Target: the YwqK family antitoxin of a Winogradskyella toxin-antitoxin system.

Target sequence: MKKQLTLIVILLINLMVFGQSQDEKAPEGKIKDHKGYNDAGKLIAEGKIDEGYHKYGKWVYYHYSGVKSQEETYKNWVCVGERKRYFENGKLKEYLLYDDEGNLKECKRYYSNGQLRLESATDGQFDDWNPYFDGTVIMYHENGALMMVGQMEDKKCKGDWVYYNDDGTIKETVDKTGEYFYDD

Starting nanobody, numbered sequentially along the chain: QVQLQESGGGLVQAGGSLRLSCAASGRTDSIYEIGWFRQAPGTEREFVAAIEIPDVVMYYADSVKGRFTISIDKAKNTVYLQMNSLKPEDTAVYYCAAKLRYNTAEVYDYWGQGTQVTVSS

The predicted pose of the binder on its target:
Amino acid sequence: MKKQLTLIVILLINLMVFGQSQDEKAPEGKIKDHKGYNDAGKLIAEGKIDEGYHKYGKWVYYHYSGVKSQEETYKNWVCVGERKRYFENGKLKEYLLYDDEGNLKECKRYYSNGQLRLESATDGQFDDWNPYFDGTVIMYHENGALMMVGQMEDKKCKGDWVYYNDDGTIKETVDKTGEYFYDD
Amino acid sequence: QVQLQESGGGLVQAGGSLRLSCAASGRTDSIYEIGWFRQAPGTEREFVAAIEIPDVVMYYADSVKGRFTISIDKAKNTVYLQMNSLKPEDTAVYYCAAKLRYNTAEVYDYWGQGTQVTVSS
């Protein structure tokens, strides 16, 4: 709620600051290539920007090694669609899905061997760049076996959370109502 | 609730150097990028350079590449713009601005008051 009000004010202020004779949706002739470098001079980020210096279209980021580290898409000043982060070995590390308004809807995270580690819907908000999970949260062991299933509502755990051993047997069931869930 | 304060502007002859500072205070743990912009009278504000944190990524406008260097002292929450080989066309008010970490728009949320740089022939 406060973040939504801040977004509206920020957008209005930026339009006032950059709102000289320009369209809100910048014409293609005013879109520029934009590249970011680390302190060693290696290319770390590349994409396009509009005249208001907002990211535009597809953006790609690289690990220090030159291996792709992240890709995302910007439309109307917000991240939309898929945002993917990669391990140094090139395998998917994190998958985020945004709606057309820039709200985060879904999060998946992986082990470096490519196995799904965590999946959940999200409520569109972040706490220090970590999503608030919503609805069913599922985690898996590194061998792909179910590790944990629980429910999130209103940024907190709801009801019983079931934990499993890596052989599929139940390890414990815990009522976590009112507790926070953290994925490190 | 971020505040930005520029300093280091002044008068310098062409070919000279200046170092601008942008000190950040308040909720600085929420900043993920600080950028420098400049505006001369009768012109549109233009991008100069930016630095993303905590994984340092630096961006430069073509007009300043090789002459200007952006850096950060994380302990002091201060971003620097080292401006070398200054030209009369670099004369402008320089502003720093910050982008915050959100799942919302990629916009500069906070702006400093600006510092004047004047490069004489």

The structures and changes in binding described here are computed, and none is measured.

## Step 1: positions 59 and 104

Q: What do p.Tyr59Leu in the binder's CDR2 and p.Thr104Val in its CDR3 do?

A: They are predicted to weaken binding greatly, and no reliable pose remains. Tyr59 lies against the target's His34, Lys35, Gly36, Ala45 and Trp59, whereas Thr104 only grazes target Val78. Leucine may be unable to cover that surface as a flat ring does.

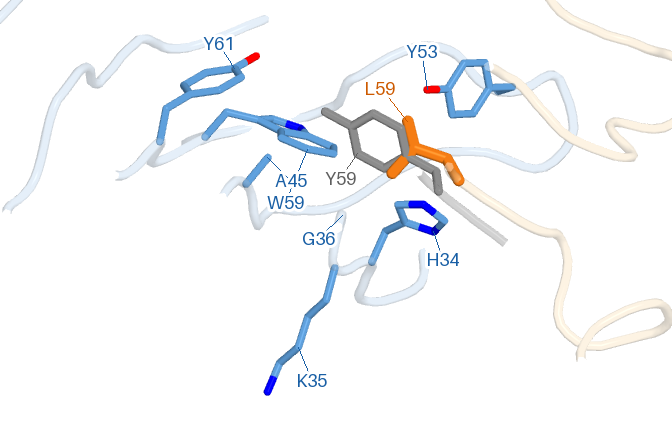
p.Tyr59Leu near target His34 and Trp59, with the old side chain gray, the new one orange and target residues blue. These views use one predicted model apiece and draw its polar contacts as dashes; the text goes by what most predictions agree on, which may be fewer bonds.

## Step 2: positions 59, 99 and 109

Q: What if p.Tyr59Leu comes with p.Lys99Thr and p.Asp109Leu in CDR3?

A: The predicted effect is strongly negative, again without a dependable pose. Lys99 only brushes target Tyr53 and Asp109 has no steady partner, so suspicion falls on the shared loss of Tyr59.

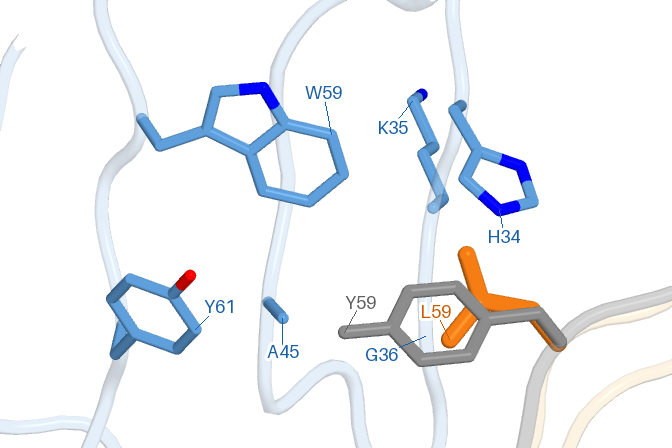
p.Tyr59Leu beside target His34, Gly36 and Trp59.

## Step 3: positions 32, 105 and 106

Q: How does the binder fare with p.Tyr32Asp in CDR1, plus p.Ala105Ser and p.Glu106Leu in CDR3?

A: It is expected to be a much weaker binder and cannot be placed confidently. In the parent, Tyr32 grazes target Lys55 and Ala105 rests on target Trp77. Glu106 hydrogen-bonds to target Tyr74 and pairs backbones with Trp77. Leucine's side chain cannot hydrogen-bond, which may contribute.

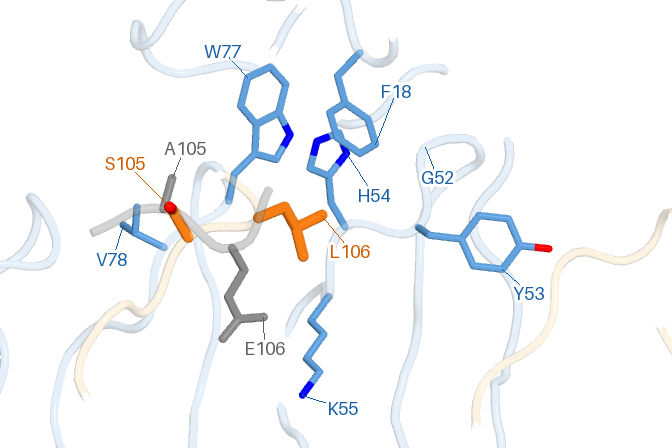
p.Glu106Leu and p.Ala105Ser near target Lys55, Trp77 and Val78.

## Step 4: positions 32 and 101

Q: What follows from p.Tyr32His in CDR1 and p.Arg101Lys in CDR3?

A: The pair is predicted to strengthen binding, and this design becomes the parent. The new side chains do not explain it: His32 has no steady contact, and Lys101 leaves target Trp129 to sit near the like-charged Arg85. The gain may come from a shifted pose, in which binder Arg27 reaches Trp129 and binder Asp62 forms a salt bridge with target Lys32.

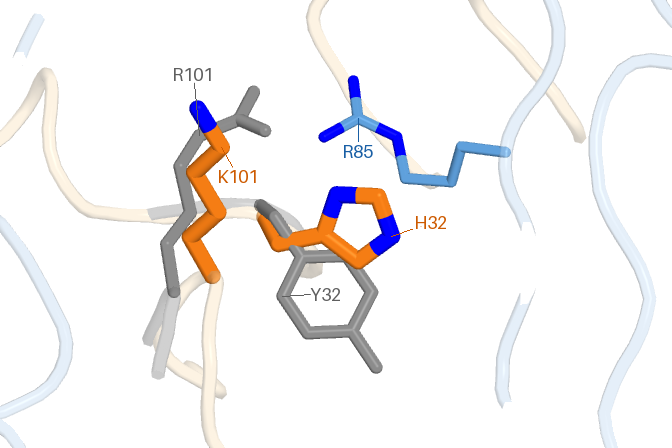
p.Arg101Lys and p.Tyr32His, with target Arg85.

## Step 5: positions 27, 59 and 104

Q: What is the effect of p.Arg27Gly in CDR1 with p.Tyr59Ile and p.Thr104Ile?

A: Predicted binding weakens sharply, leaving no trustworthy pose. All three original residues touch the target: Arg27 at Trp129, Tyr59 around Gly36, and Thr104 at Cys79 and Arg83. Removing a side chain and a ring together may sacrifice too much packing.

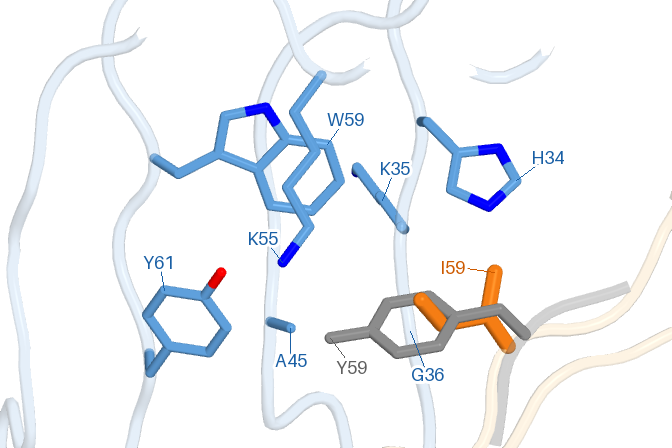
p.Tyr59Ile among target His34, Gly36 and Trp59.

## Step 6: positions 56 and 57

Q: What happens with p.Val56Asn and p.Val57Thr in CDR2?

A: The predicted effect is large and negative, with the pose unresolved. Val56 hydrogen-bonds to target Tyr64 through its backbone, while Val57 sits against target Gly36 and Ile44. Threonine keeps valine's shape but adds a hydroxyl, which may suit that nonpolar spot poorly.

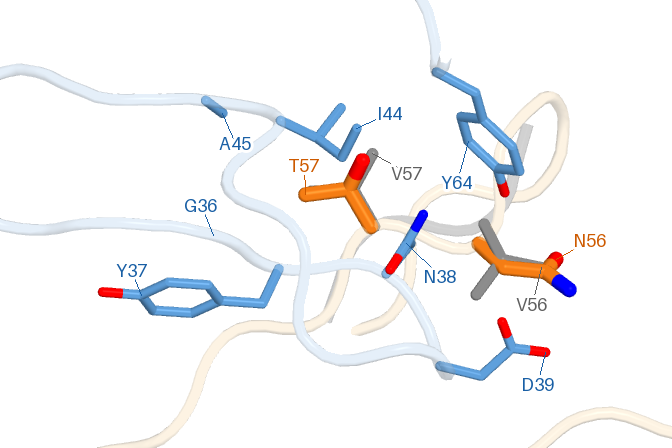
p.Val57Thr and p.Val56Asn near target Gly36, Ile44 and Tyr64.

## Step 7: positions 59, 104 and 110

Q: How do p.Tyr59Arg, p.Thr104Leu and the CDR3 change p.Tyr110Thr compare with the parent?

A: A far weaker binder is expected, with no credible placement. Tyr110 only skims target Asp128, so the larger losses are probably Tyr59's broad contact or Thr104's fit against target Cys79 and Arg83.

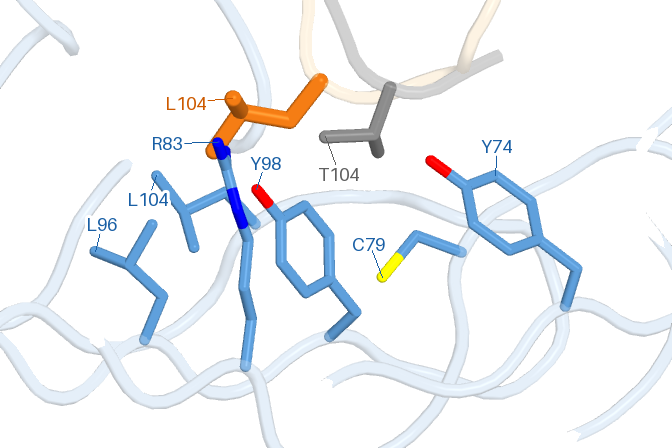
p.Thr104Leu near target Cys79, Arg83 and Tyr98.

## Step 8: positions 59, 100 and 103

Q: And p.Tyr59Arg with p.Leu100Val and p.Asn103Ser in CDR3?

A: These are predicted to weaken binding severely, and no pose is reliable. Leu100 and Asn103 both lean on target Phe126, and shorter replacements may fall short of it. Arginine also brings positive charge to a site bordered by target Lys35.

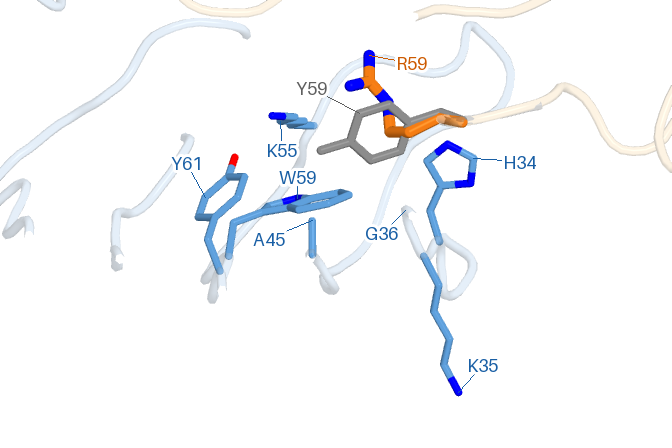
p.Tyr59Arg beside target His34, Lys35 and Trp59.

## Step 9: positions 55, 56, 105 and 110

Q: What comes of p.Asp55Glu and p.Val56Thr in CDR2 with p.Ala105Pro and p.Tyr110Pro in CDR3?

A: The predicted effect is heavily negative. Pro105 settles against target Val78, but Glu55 and Pro110 have no steady partners, and Thr56 loses the backbone bond to target Tyr64. The pose shifts, and binder Arg27 and Ser30 leave target Trp129 and Asp128. Two prolines may constrain CDR3 unfavorably.

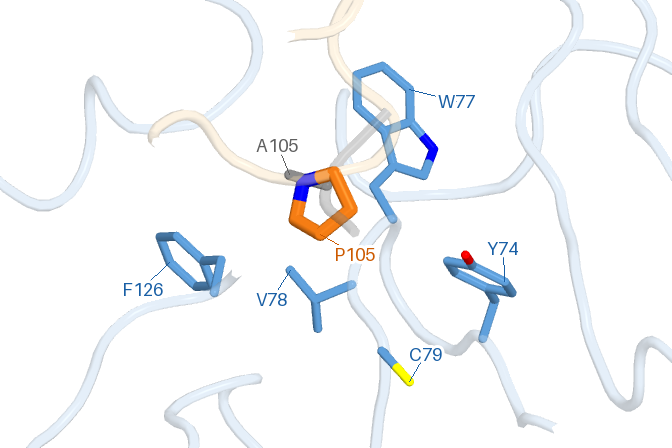
p.Ala105Pro beside target Trp77 and Val78.

## Step 10: positions 55, 57, 59 and 100

Q: What about p.Asp55Glu, p.Val57Ala, p.Tyr59Arg and p.Leu100Phe together?

A: This variant is expected to be a much weaker binder, and its position is uncertain. Val57 and Tyr59 flank target Gly36, so altering both plausibly undoes CDR2's grip. Any effect of Glu55, or of replacing Leu100 beside target Phe126, cannot be separated out.

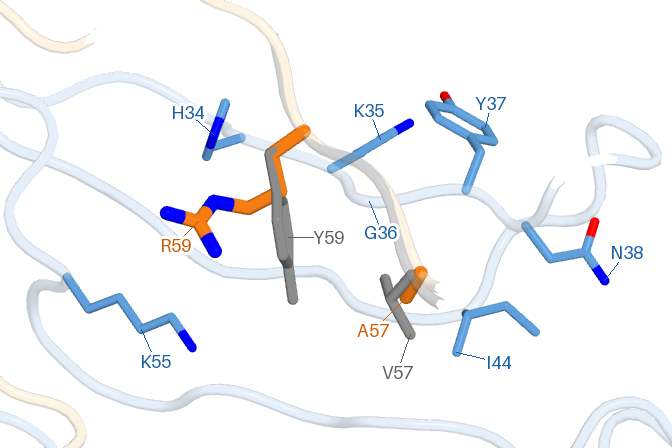
p.Tyr59Arg and p.Val57Ala around target Lys35, Gly36 and Ile44.

## Step 11: positions 58, 104 and 106

Q: What do p.Met58Leu in CDR2, p.Thr104Arg and p.Glu106Gln do?

A: Their predicted effect is positive, and all three carry forward. Leu58 keeps methionine's backbone pairing with target Tyr37. In a shifted pose, the long, polar Arg104 reaches target Gly102 and hydrogen-bonds to target Asn103. Gln106 loses glutamate's hydrogen bonds but still lies against target Lys55, Tyr74 and Trp77. The binder's framework Phe37 and Phe47 meet target Tyr53 and His34, respectively. No single change can take the credit.

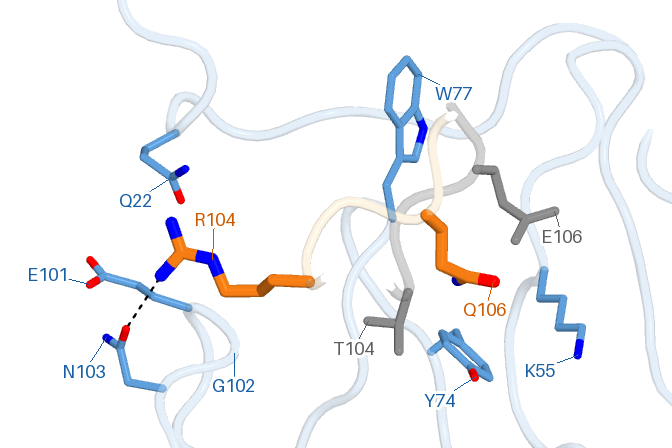
p.Thr104Arg and p.Glu106Gln near target Tyr74, Trp77, Gly102 and Asn103.

## Step 12: positions 59, 101 and 104

Q: How does the new parent respond to p.Tyr59Gln, p.Lys101Tyr and p.Arg104Ala?

A: The changes are predicted to weaken binding. As the pose moves, Tyr101 hydrogen-bonds to target Arg83 and Arg85, and Ala104 pairs backbones with target Cys79. However, Gln59 makes only glancing contacts, and binder Phe37, Phe47 and Val57 each lose packing. The CDR3 gains apparently fail to cover those losses.

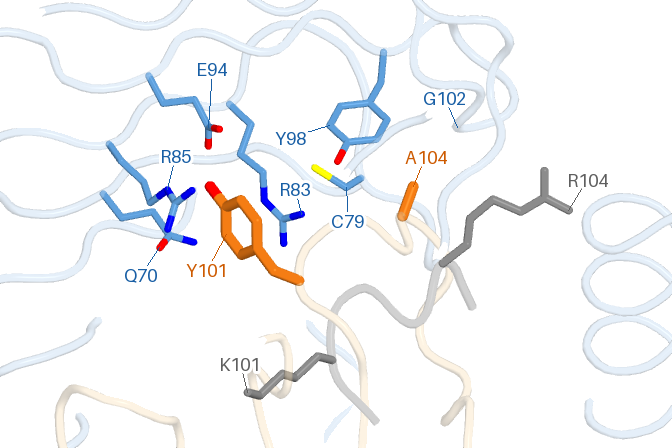
p.Arg104Ala and p.Lys101Tyr near target Cys79, Arg83 and Arg85.

## Step 13: positions 32, 56, 103 and 105

Q: What results from p.His32Asn, p.Val56Asp, p.Asn103Asp and p.Ala105Arg?

A: A stronger binder is expected, and it becomes the parent. Arg105 lies against target Trp77 and Val78, which alanine only grazed, so its length may help. Asn32, Asp56 and Asp103 make little or no contact. Elsewhere, binder Glu52 gains a hydrogen bond to target Tyr61, and binder Arg104 switches its bond to the backbone of target Glu101.

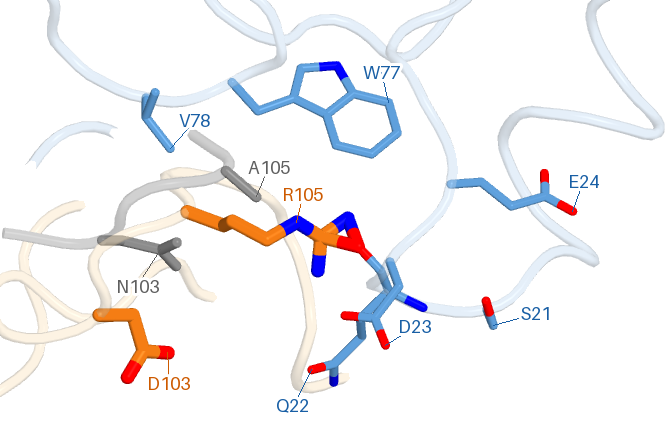
p.Ala105Arg and p.Asn103Asp, with target Trp77 and Val78.

## Step 14: positions 101 and 103

Q: What is the effect of p.Lys101Trp with p.Asp103Val?

A: The predicted effect is roughly neutral, so the parent stays. Lys101 has no steady partner by now, whereas Trp101 rests on target Asp128 and Trp129. Val103 loses a faint touch with target Phe126. The contacts do not show why the added packing brings no benefit.

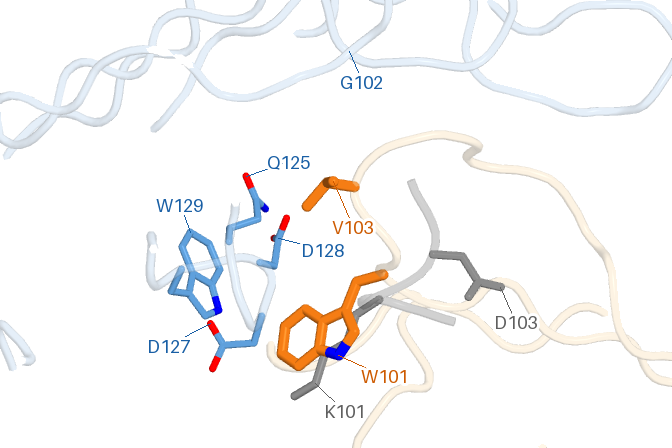
p.Lys101Trp and p.Asp103Val near target Asp127, Asp128 and Trp129.

## Step 15: positions 101, 105 and 107

Q: How do p.Lys101Arg, p.Arg105Leu and p.Val107Arg, all in CDR3, turn out?

A: They are predicted to strengthen binding and are kept. In a shifted pose, Arg101 forms a salt bridge with target Asp127, pairs backbones with Asp128 and lies on Trp129. A positive charge plausibly suits this acidic loop, where binder Asn32 now also hydrogen-bonds to Asp128. Leu105 stays on target Trp77, although Arg107 gives up valine's packing on target His54 and Trp77.

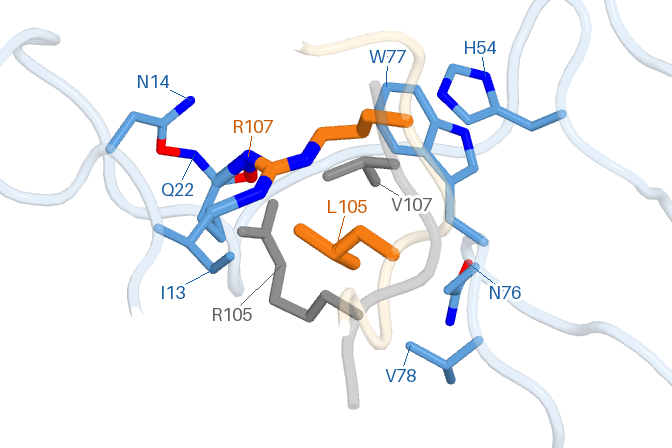
p.Arg105Leu and p.Val107Arg near target His54, Trp77 and Val78.

## Step 16: positions 31, 101, 105 and 107

Q: What follows from p.Ile31Val in CDR1 with p.Arg101Tyr, p.Leu105Phe and p.Arg107Phe?

A: The predicted effect is negative. Uncharged Tyr101 keeps none of arginine's contacts, Val31 no longer brushes target Trp129, and the pose shifts, breaking Asn32's bond to target Asp128. Phe105 moves from target Trp77 to Val78, and Phe107 only skims target His54. Releasing the acidic loop is a likely cost.

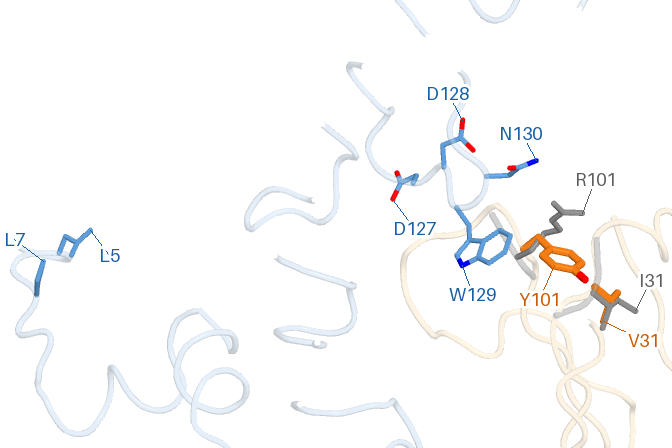
p.Arg101Tyr and p.Ile31Val near target Asp127, Asp128 and Trp129.

## Step 17: positions 54, 59 and 102

Q: What happens with p.Pro54Arg and p.Tyr59Glu in CDR2 and p.Tyr102Phe in CDR3?

A: A much weaker binder is expected, with no convincing pose. In the parent, Pro54 rests on target Trp129, and Tyr102 on target Asp127 and Tyr132. Both contacts may suffer, and glutamate is probably a poor substitute for Tyr59's ring.

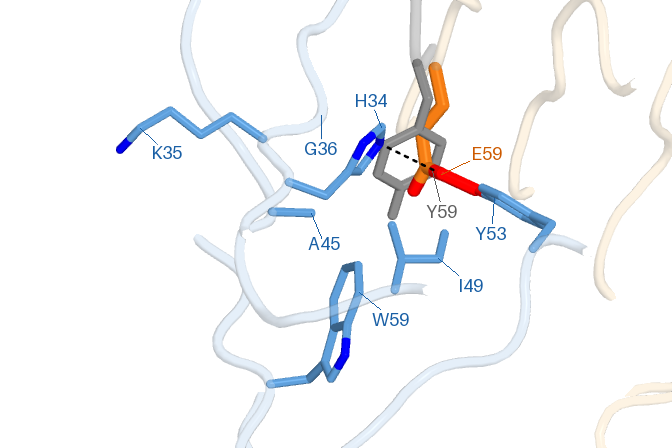
p.Tyr59Glu beside target His34, Lys35 and Trp59.

## What the predictions favor

The best design comes from step 15. It has a confidently modelled interface and is expected to be a far stronger binder than the starting nanobody.

Its sequence: QVQLQESGGGLVQAGGSLRLSCAASGRTDSINEIGWFRQAPGTEREFVAAIEIPDDVLYYADSVKGRFTISIDKAKNTVYLQMNSLKPEDTAVYYCAAKLRYDRLQRYDYWGQGTQVTVSS

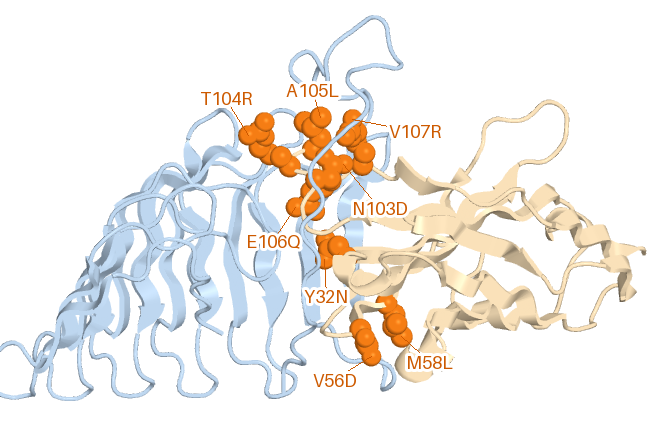
The final complex, with the target pale blue, the binder pale orange and side chains that differ from the start as orange spheres.

The predictions favor keeping the binder's Tyr59 against target His34, Lys35, Gly36 and Trp59. Every variant replacing it fares worse, although none changes it alone. Beside it, they favor nonpolar Val57 on target Ile44 and residue 58's backbone paired with target Tyr37, with framework Phe37 and Phe47 covering target Tyr53.

At the target's Asp127–Trp129 loop, the final pose uses positively charged Arg101, hydrogen-bonding Asn32, and packing from Ile53, Pro54 and Tyr102. Arginine's value appears to depend on context, since the design exchanging it for lysine in step 4 also improves. Further along CDR3, the favored combination is a long Arg104 reaching target Glu101 and Gly102, a side chain at 105 that covers target Trp77, and polar Gln106 bonded to target Tyr74.

Judging from changes made in groups, the things to avoid are losing the ring at 59, shrinking Val57 or making it polar, adding prolines to CDR3, and placing tyrosine at 101.